Student: The target is a beta-lactamase hydrolase-like protein from Rhodobacterales.

Target sequence: MDIRQITPSYFVSPQISPEDAQTIKDAGFVRVICNRPDAEIPPSHQADAMGEAMRAAGLEFEVLPLTHQTMTPENVARQMELASAEGPVLAYCASGTRCTVVWALSQAAQKSSDEILSTAANAGYDLAGLRPTLDAIAAQ

Starting minibinder sequence: SSSKEELIELFEAFERAYRRQYDRFMRKFEENGGEMNDELEDDSELLKIFFEWFMKYFTQFVRKYLQ

Modelled complex:
């Protein structure tokens, strides 16, 4: 597993496996968010199979698929609502990048683009291409 | 600087950033033999997200300037 910290309460990773559930629970996570659409992955790792394994280990499991079509203001807000738990939350997609972008978009009205981009970079995600978009949101 | 100059500068910054990301994507795609993988799927989604979100907020600025 390759878990990357964005904030003390929000962590991201590349695709995980059902077999990772106990390790995720033992690391202290309380919720896992699946941001990966089922169409991208075989049935063994689709949301239903992942959810069965995560819940069996005592983790809450939420599904919010993120693509360019579903990365909407409503779903950005929904992701942050799901990330608001009594304990650390792990979100995953293919590489963890979309999980990090959804967070970055949620922060643009409250934090500078420099702070957002440096936070993502410290977690291993180069989102420099998002800077003009973050600047446009912040100028609202 | 004026509101018009700020709008032009923001759009030009976006054009440069988008072109760099697109060129990077195409280089990785060609290096992968013209085949998609998980990283390239993510990169492709990012290009579309960057474009759609930028245009959404940039259009609001243009409207305000023209008003």
């Amino acid at each position: 597993m390759d878990i990357r910290q964005i904030t003390p309460s929000y962590f991201v990773s590349p695709q995980i496996s059902p077999e990772d559930a106990q390790t995720i629970k033992d690391a202290g996570f309380v919720r896992v968010i699946c941001n990966r659409p089922d169409a991208e992955i075989p049935p063994s790792h689709q949301a239903d199979a992942m959810g069965e394994a995560m819940r069996a280990a005592g983790l809450e499991f939420e599904v919010l698929p993120l693509t360019h079509q579903t990365m909407t203001p409503e779903n950005v807000a929904r992701q942050m609502e799901l990330a608001s738990a009594e304990g650390p939350v792990l979100a995953y997609c293919a590489s963890g990048t979309r999980c990090t972008v959804v967070w970055a978009l949620s922060q643009a009205a409250q934090k500078s683009s420099d702070e957002i981009l440096s936070t993502a970079a410290n977690a291993g995600y180069d989102l420099a291409g998002l800077r003009p978009t973050l600047d446009a949101i912040a100028a609202q | 600087s004026s509101s018009k100059e700020e709008l032009i500068e923001l759009f030009e910054a976006f054009e440069r950033a988008y072109r760099r990301q697109y060129d990077r994507f195409m280089r990785k795609f060609e290096e992968n033999g013209g085949e998609m993988n998980d990283e390239l799927e993510d990169d492709s989604e990012l290009l579309k997200i960057f474009f759609e979100w930028f245009m959404k907020y940039f259009t609001q600025f243009v409207r305000k300037y023209l008003q």

All structures and outcomes here are predictions, with no experiment behind them.

How does the binder swap E41->I fare?

Tutor: It outperforms the start in silico and becomes the working design. The glutamate, on the binder's second helix, has no lasting contact with the target, while isoleucine brushes target R36, E40 and R98. Binder A17 also gains contact with target G129, and binder D42 adds a hydrogen bond to the backbone of target T97. Removing a negative charge near target E40 may help this stretch settle.

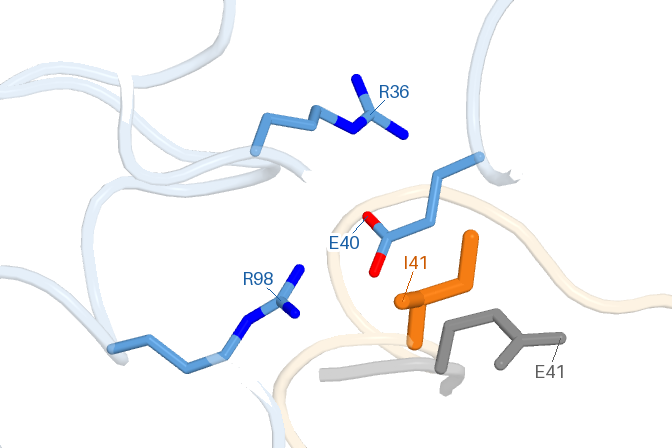
E41->I, with the old side chain in gray, the new one in orange, and target R36, E40 and R98 in blue. Each close-up shows one of several predicted models, with close polar atoms joined by dashes; the description keeps to bonds found in a majority of the models.

Student: What about its neighbor, D42->S?

Tutor: This mutant ties with the working design, so D42 stays. The aspartate nestles against target A94, S95, T97 and R98, hydrogen-bonding to S95 and T97 and forming a salt bridge with R98. Serine retains only a hydrogen bond to S95, while binder I41 draws closer to target E40. A small polar group seems to be enough here, though the contacts don't explain why losing so much costs so little.

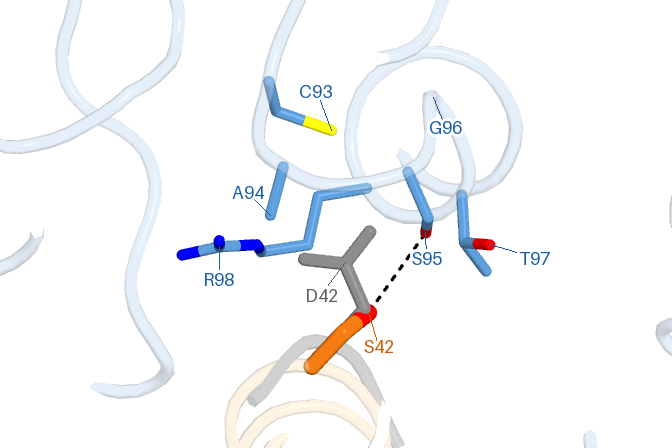
D42->S beside the target stretch from C93 to R98.

Student: What happens with W53->H?

Tutor: It underperforms by a wide margin in silico. The tryptophan, on the second helix, lies against target M71, T72, P73, V76, L105 and I137 and hydrogen-bonds to the M71 backbone. Histidine preserves that bond but rests only against target M71 and T133. Contacts shift elsewhere too, with binder A17 losing target P132 and binder F54 losing target T133. The smaller, more polar ring probably cannot fill this largely hydrophobic pocket, and W53 is retained.

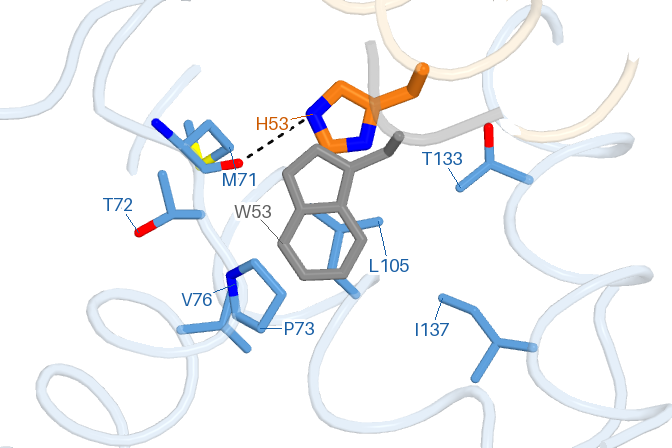
W53->H among target M71, P73, V76, L105, T133 and I137.

Student: And F61->L?

Tutor: Leucine outperforms phenylalanine in silico, so the working design now carries E41->I + F61->L. Late in the second helix, the ring contacts target A136 and A139, and leucine meets both along with target Q140. Binder K64 gains a hydrogen bond to the Q140 backbone, although binder D42 loses its bond to the backbone of target T97. A less bulky hydrophobic group may fit more easily against the end of the target's helix.

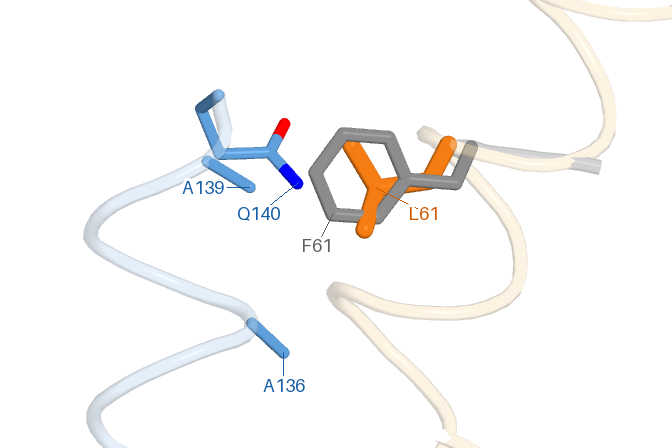
F61->L with target A136, A139 and Q140.

Student: How does F50->M compare?

Tutor: The mutant outperforms the working design in silico, and the swap is carried forward. Phenylalanine, midway along the second helix, sits against target G129 and L130. Methionine keeps G129 and the hydrogen bond from its own backbone to target T133, but lets go of L130.

Binder A13 now meets target P132, and binder D42 bonds to the backbone of target G96 and T97. In exchange, binder L46 eases away from target T97 and V101, and binder L61 from target A136. The flexible methionine may let the helices seat better overall.

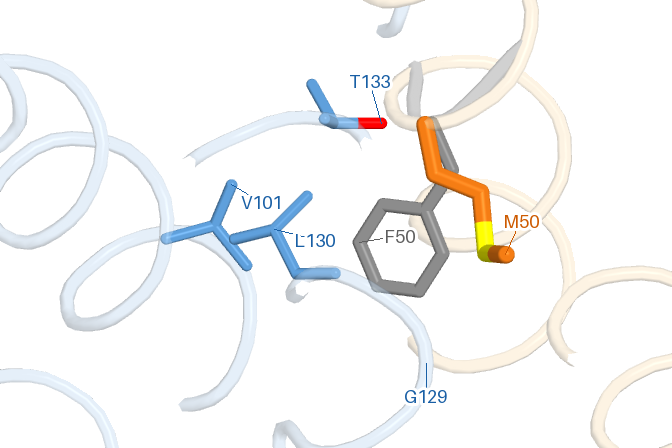
F50->M with target V101, G129, L130 and T133.

Student: What does D42->Y do?

Tutor: In silico it underperforms, and aspartate stays. Tyrosine hydrogen-bonds to target R36 and leans on target A94 and R98, but gives up the aspartate's bonds to target S95, G96 and T97 and its salt bridge with R98. Binder D38 also loses its salt bridge with R36. Since serine is tolerated in an earlier working design, lost charge alone is an unlikely cause. More plausibly, the ring is too large for the space beside this target loop.

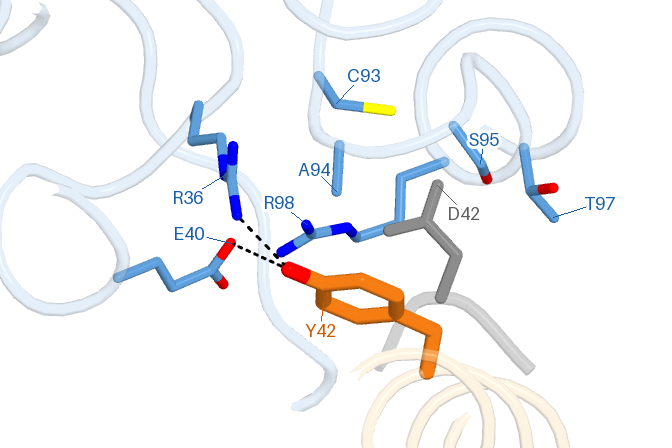
D42->Y with target R36, A94, S95, T97 and R98.

Student: Does R24->K change anything?

Tutor: The predicted result is about the same, so arginine remains. From the binder's first helix, either side chain forms a salt bridge with target D126, as one might expect of two long, positively charged residues.

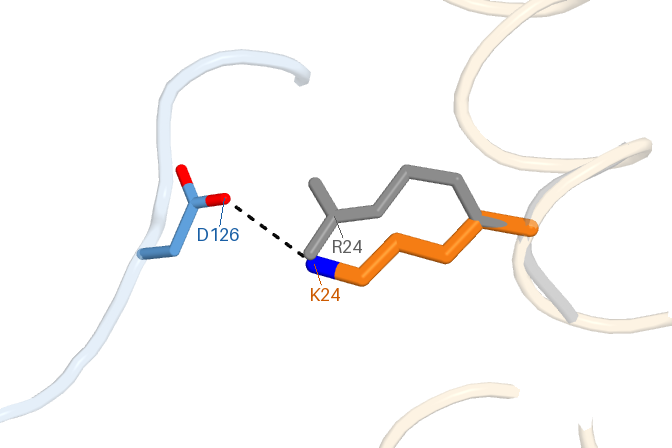
R24->K beside target D126.

Student: Where does A17->W land?

Tutor: It underperforms heavily in silico and is dropped. The alanine, on the first helix, fits against target G129 and P132, whereas tryptophan keeps only G129. Farther away, binder R24 loses its salt bridge with target D126, and binder D42 loses its bonds to the backbone of target G96 and T97. New contacts from binder I41 and I49 don't compensate. Such scattered changes suggest that the large, rigid ring pushes the binder out of position.

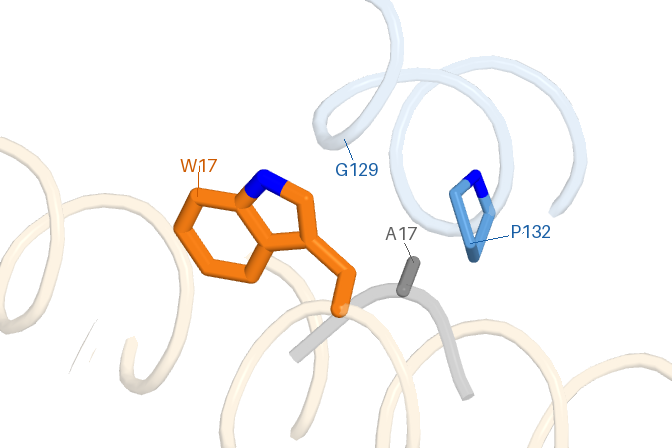
A17->W with target G129 and P132.

Student: What about R24->Y?

Tutor: This one is level with the working design, which keeps R24. Tyrosine forfeits the salt bridge with target D126 and finds no stable partner in its place. That suggests the bridge adds little to predicted binding.

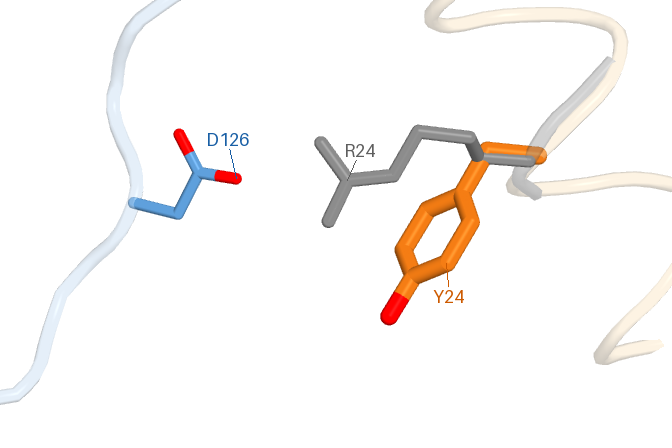
R24->Y with target D126.

Student: And F58->L?

Tutor: There is no real difference in silico, so F58 stays. This second-helix phenylalanine only grazes target A136, and leucine makes no persistent contact. Binder I49, M50 and L61 pick up target V101, L130 and A136, respectively, without changing the outcome. Position 58 appears to lie at the margin of the interface.

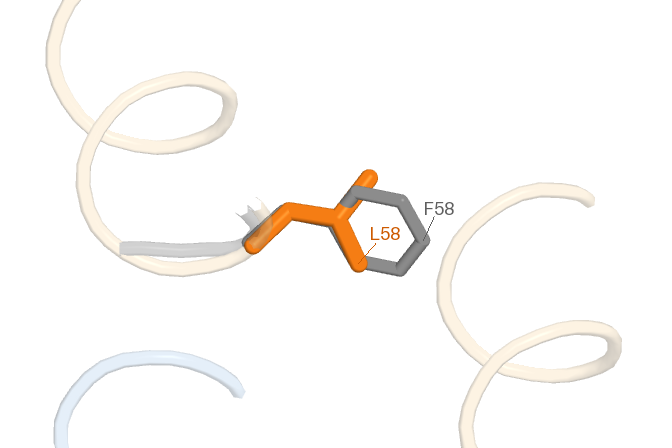
F58->L, with no target residue near enough to be drawn.

Student: How does K64->I come out?

Tutor: About even, and the swap is not kept. Near the end of the second helix, lysine hydrogen-bonds to the backbone of target Q140. Isoleucine's side chain cannot do that and has no regular target contact, while binder L61 regains target A136. The bond to the target's last residue looks dispensable.

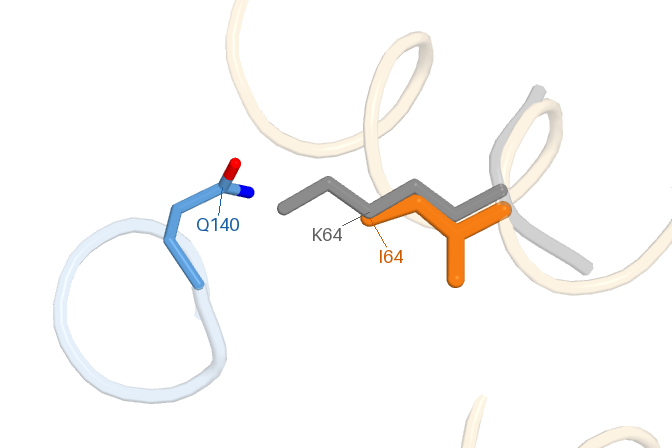
K64->I beside target Q140.

Student: What is the result for L46->F?

Tutor: It matches the working design in silico, leaving L46 in place. The second-helix leucine only skims target V101, L127 and L130, while phenylalanine makes fuller contact with these and with target T97. Binder L61 regains target A136, and binder A13 loses target P132. This mostly hydrophobic patch seems to have room for a ring, but the added contact brings no predicted benefit.

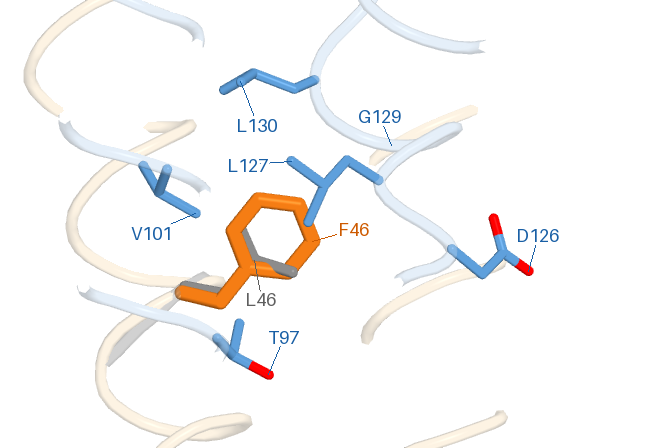
L46->F with target T97, V101, L127 and L130.

Student: How about F54->T?

Tutor: Threonine underperforms in silico, so phenylalanine is retained. From the second helix, the ring covers target P132, T133 and A136, whereas threonine offers just a hydrogen bond to T133. Other contacts go as well: binder F14 with target P132, binder Y57 with target I137, and the bond from the binder's M50 backbone to T133. A polar bond is apparently a poor substitute for broad nonpolar coverage of this target helix.

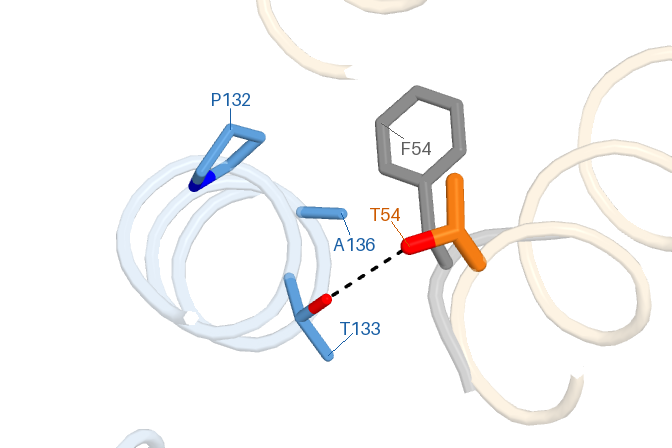
F54->T with target P132, T133 and A136.

Student: What happens with R24->E?

Tutor: The prediction is essentially unchanged, and so is the working design. Glutamate loses the salt bridge with target D126 and has no consistent contact of its own, while binder L61 regains target A136. With lysine, tyrosine and even a reversed charge all tolerated, position 24 seems to matter little.

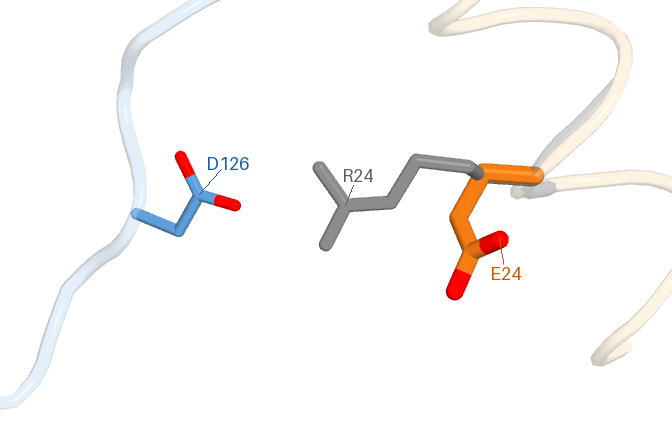
R24->E with target D126.

Student: And A17->L?

Tutor: It performs on a par with alanine, which stays. Leucine holds on to target P132 but not G129. Binder A13 loses its own contact with P132, and binder L61 regains target A136. Taken with the tryptophan mutant, this suggests that the site accepts a medium aliphatic side chain but has a limit on bulk.

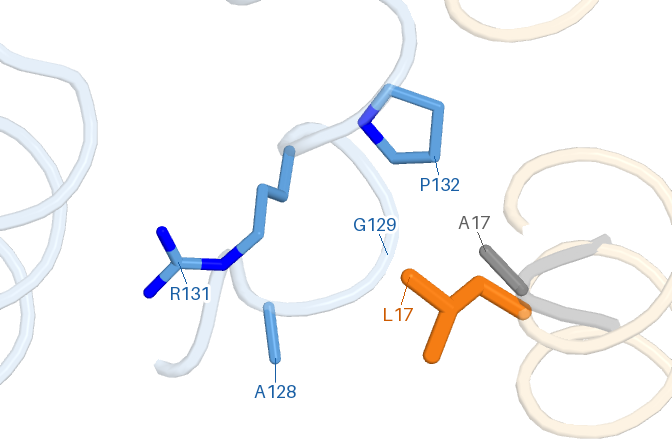
A17->L with target A128, G129, R131 and P132.

Student: How does E52->N fare?

Tutor: It is a draw in silico, so E52 remains. The second-helix glutamate rests against target H68, while asparagine hydrogen-bonds to that residue's backbone. Binder M50 also regains target L130. Either way of meeting this target loop appears to serve about equally well.

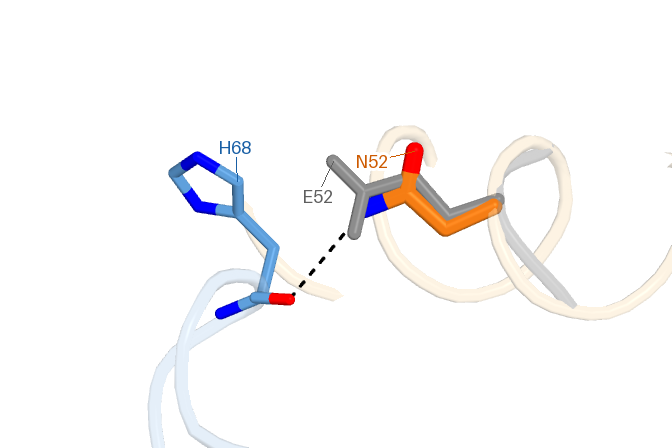
E52->N beside target H68.

Student: What about E52->Y?

Tutor: The mutant neither outperforms nor underperforms in silico, and it is not adopted. Tyrosine lies against target H68 as glutamate does, and binder M50 again picks up target L130. Acid, amide and aromatic ring all give similar results, so the position probably demands no particular chemistry.

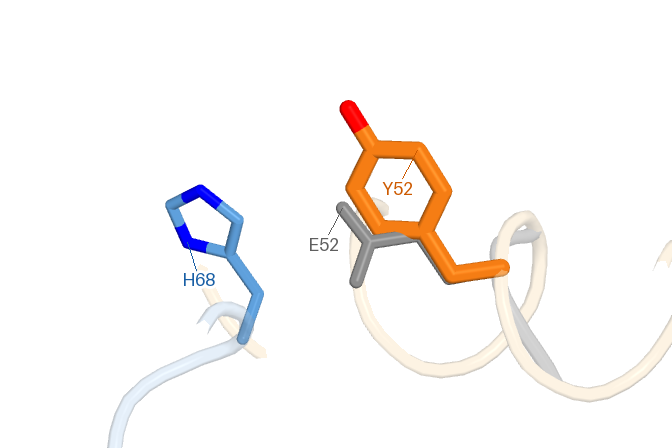
E52->Y with target H68.

Student: What does F58->H give?

Tutor: Much the same outcome as the working design, which keeps F58. Both rings make only glancing contact with target A136, and binder I49 gains target V101. Like leucine, the more polar histidine is likely tolerated because so little of this position meets the target.

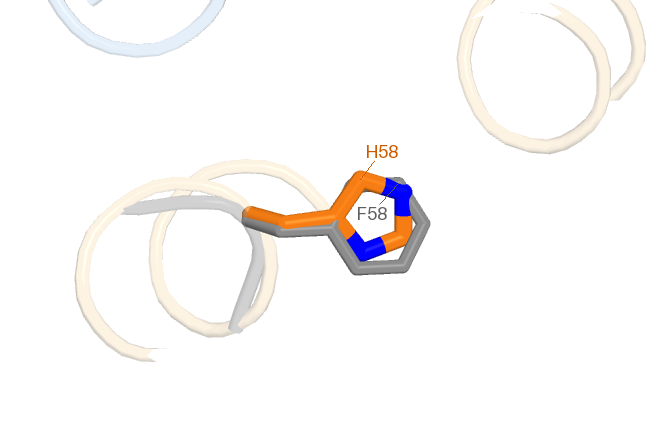
F58->H, with no target residue close enough to appear.

Student: And K48->L?

Tutor: It comes out level in silico, and lysine stays. Both side chains lie against target H68 from the second helix. Lysine's hydrocarbon stem may be what makes that contact, which would explain why leucine can stand in without a charge.

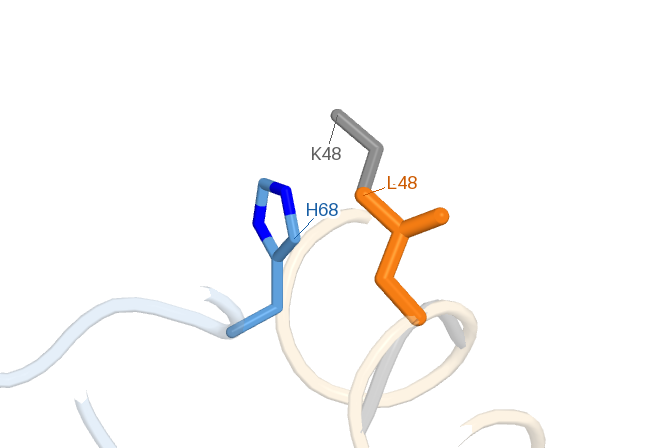
K48->L beside target H68.

Student: Which design is best overall?

Tutor: The one carrying E41->I + F50->M + F61->L. It outperforms the start by a large margin in silico, and its interface is predicted with confidence.

Its sequence: SSSKEELIELFEAFERAYRRQYDRFMRKFEENGGEMNDELIDDSELLKIMFEWFMKYFTQLVRKYLQ

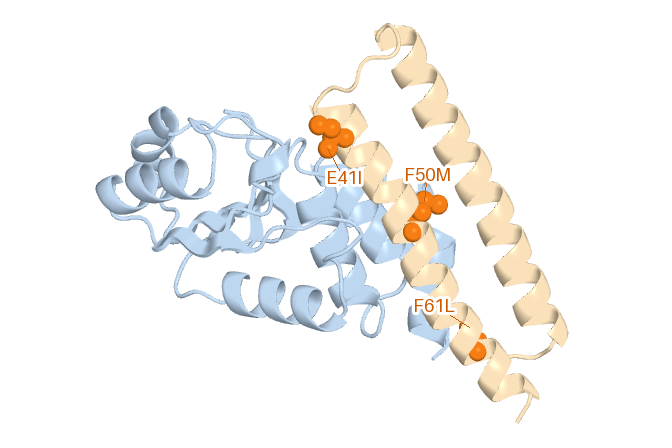
The whole final complex, with the target in pale blue, the binder in pale orange, and the side chains from E41->I + F50->M + F61->L as orange spheres.

Student: So what does this target want from a binder?

Tutor: The predictions favor large hydrophobic side chains at the heart of the second helix. Binder W53 fills the pocket lined by target M71, V76, L105 and I137, and binder F54 covers target P132, T133 and A136. Binder E45, I49 and Y57 also contact the target, but no swap tests their importance.

Around that core, the predictions prefer methionine at binder position 50 and leucine at 61 over phenylalanine, and isoleucine at 41 over glutamate. Binder position 42 suits a small polar residue, aspartate or serine, that can hydrogen-bond to target S95. Binder position 17 suits alanine or leucine against target P132. Binder positions 24, 46, 48, 52, 58 and 64 accept the swaps tried, with no clear gain or loss.

For predicted binding, the things to avoid are smaller, polar replacements at binder positions 53 and 54, and bulky aromatic rings at 17 and 42.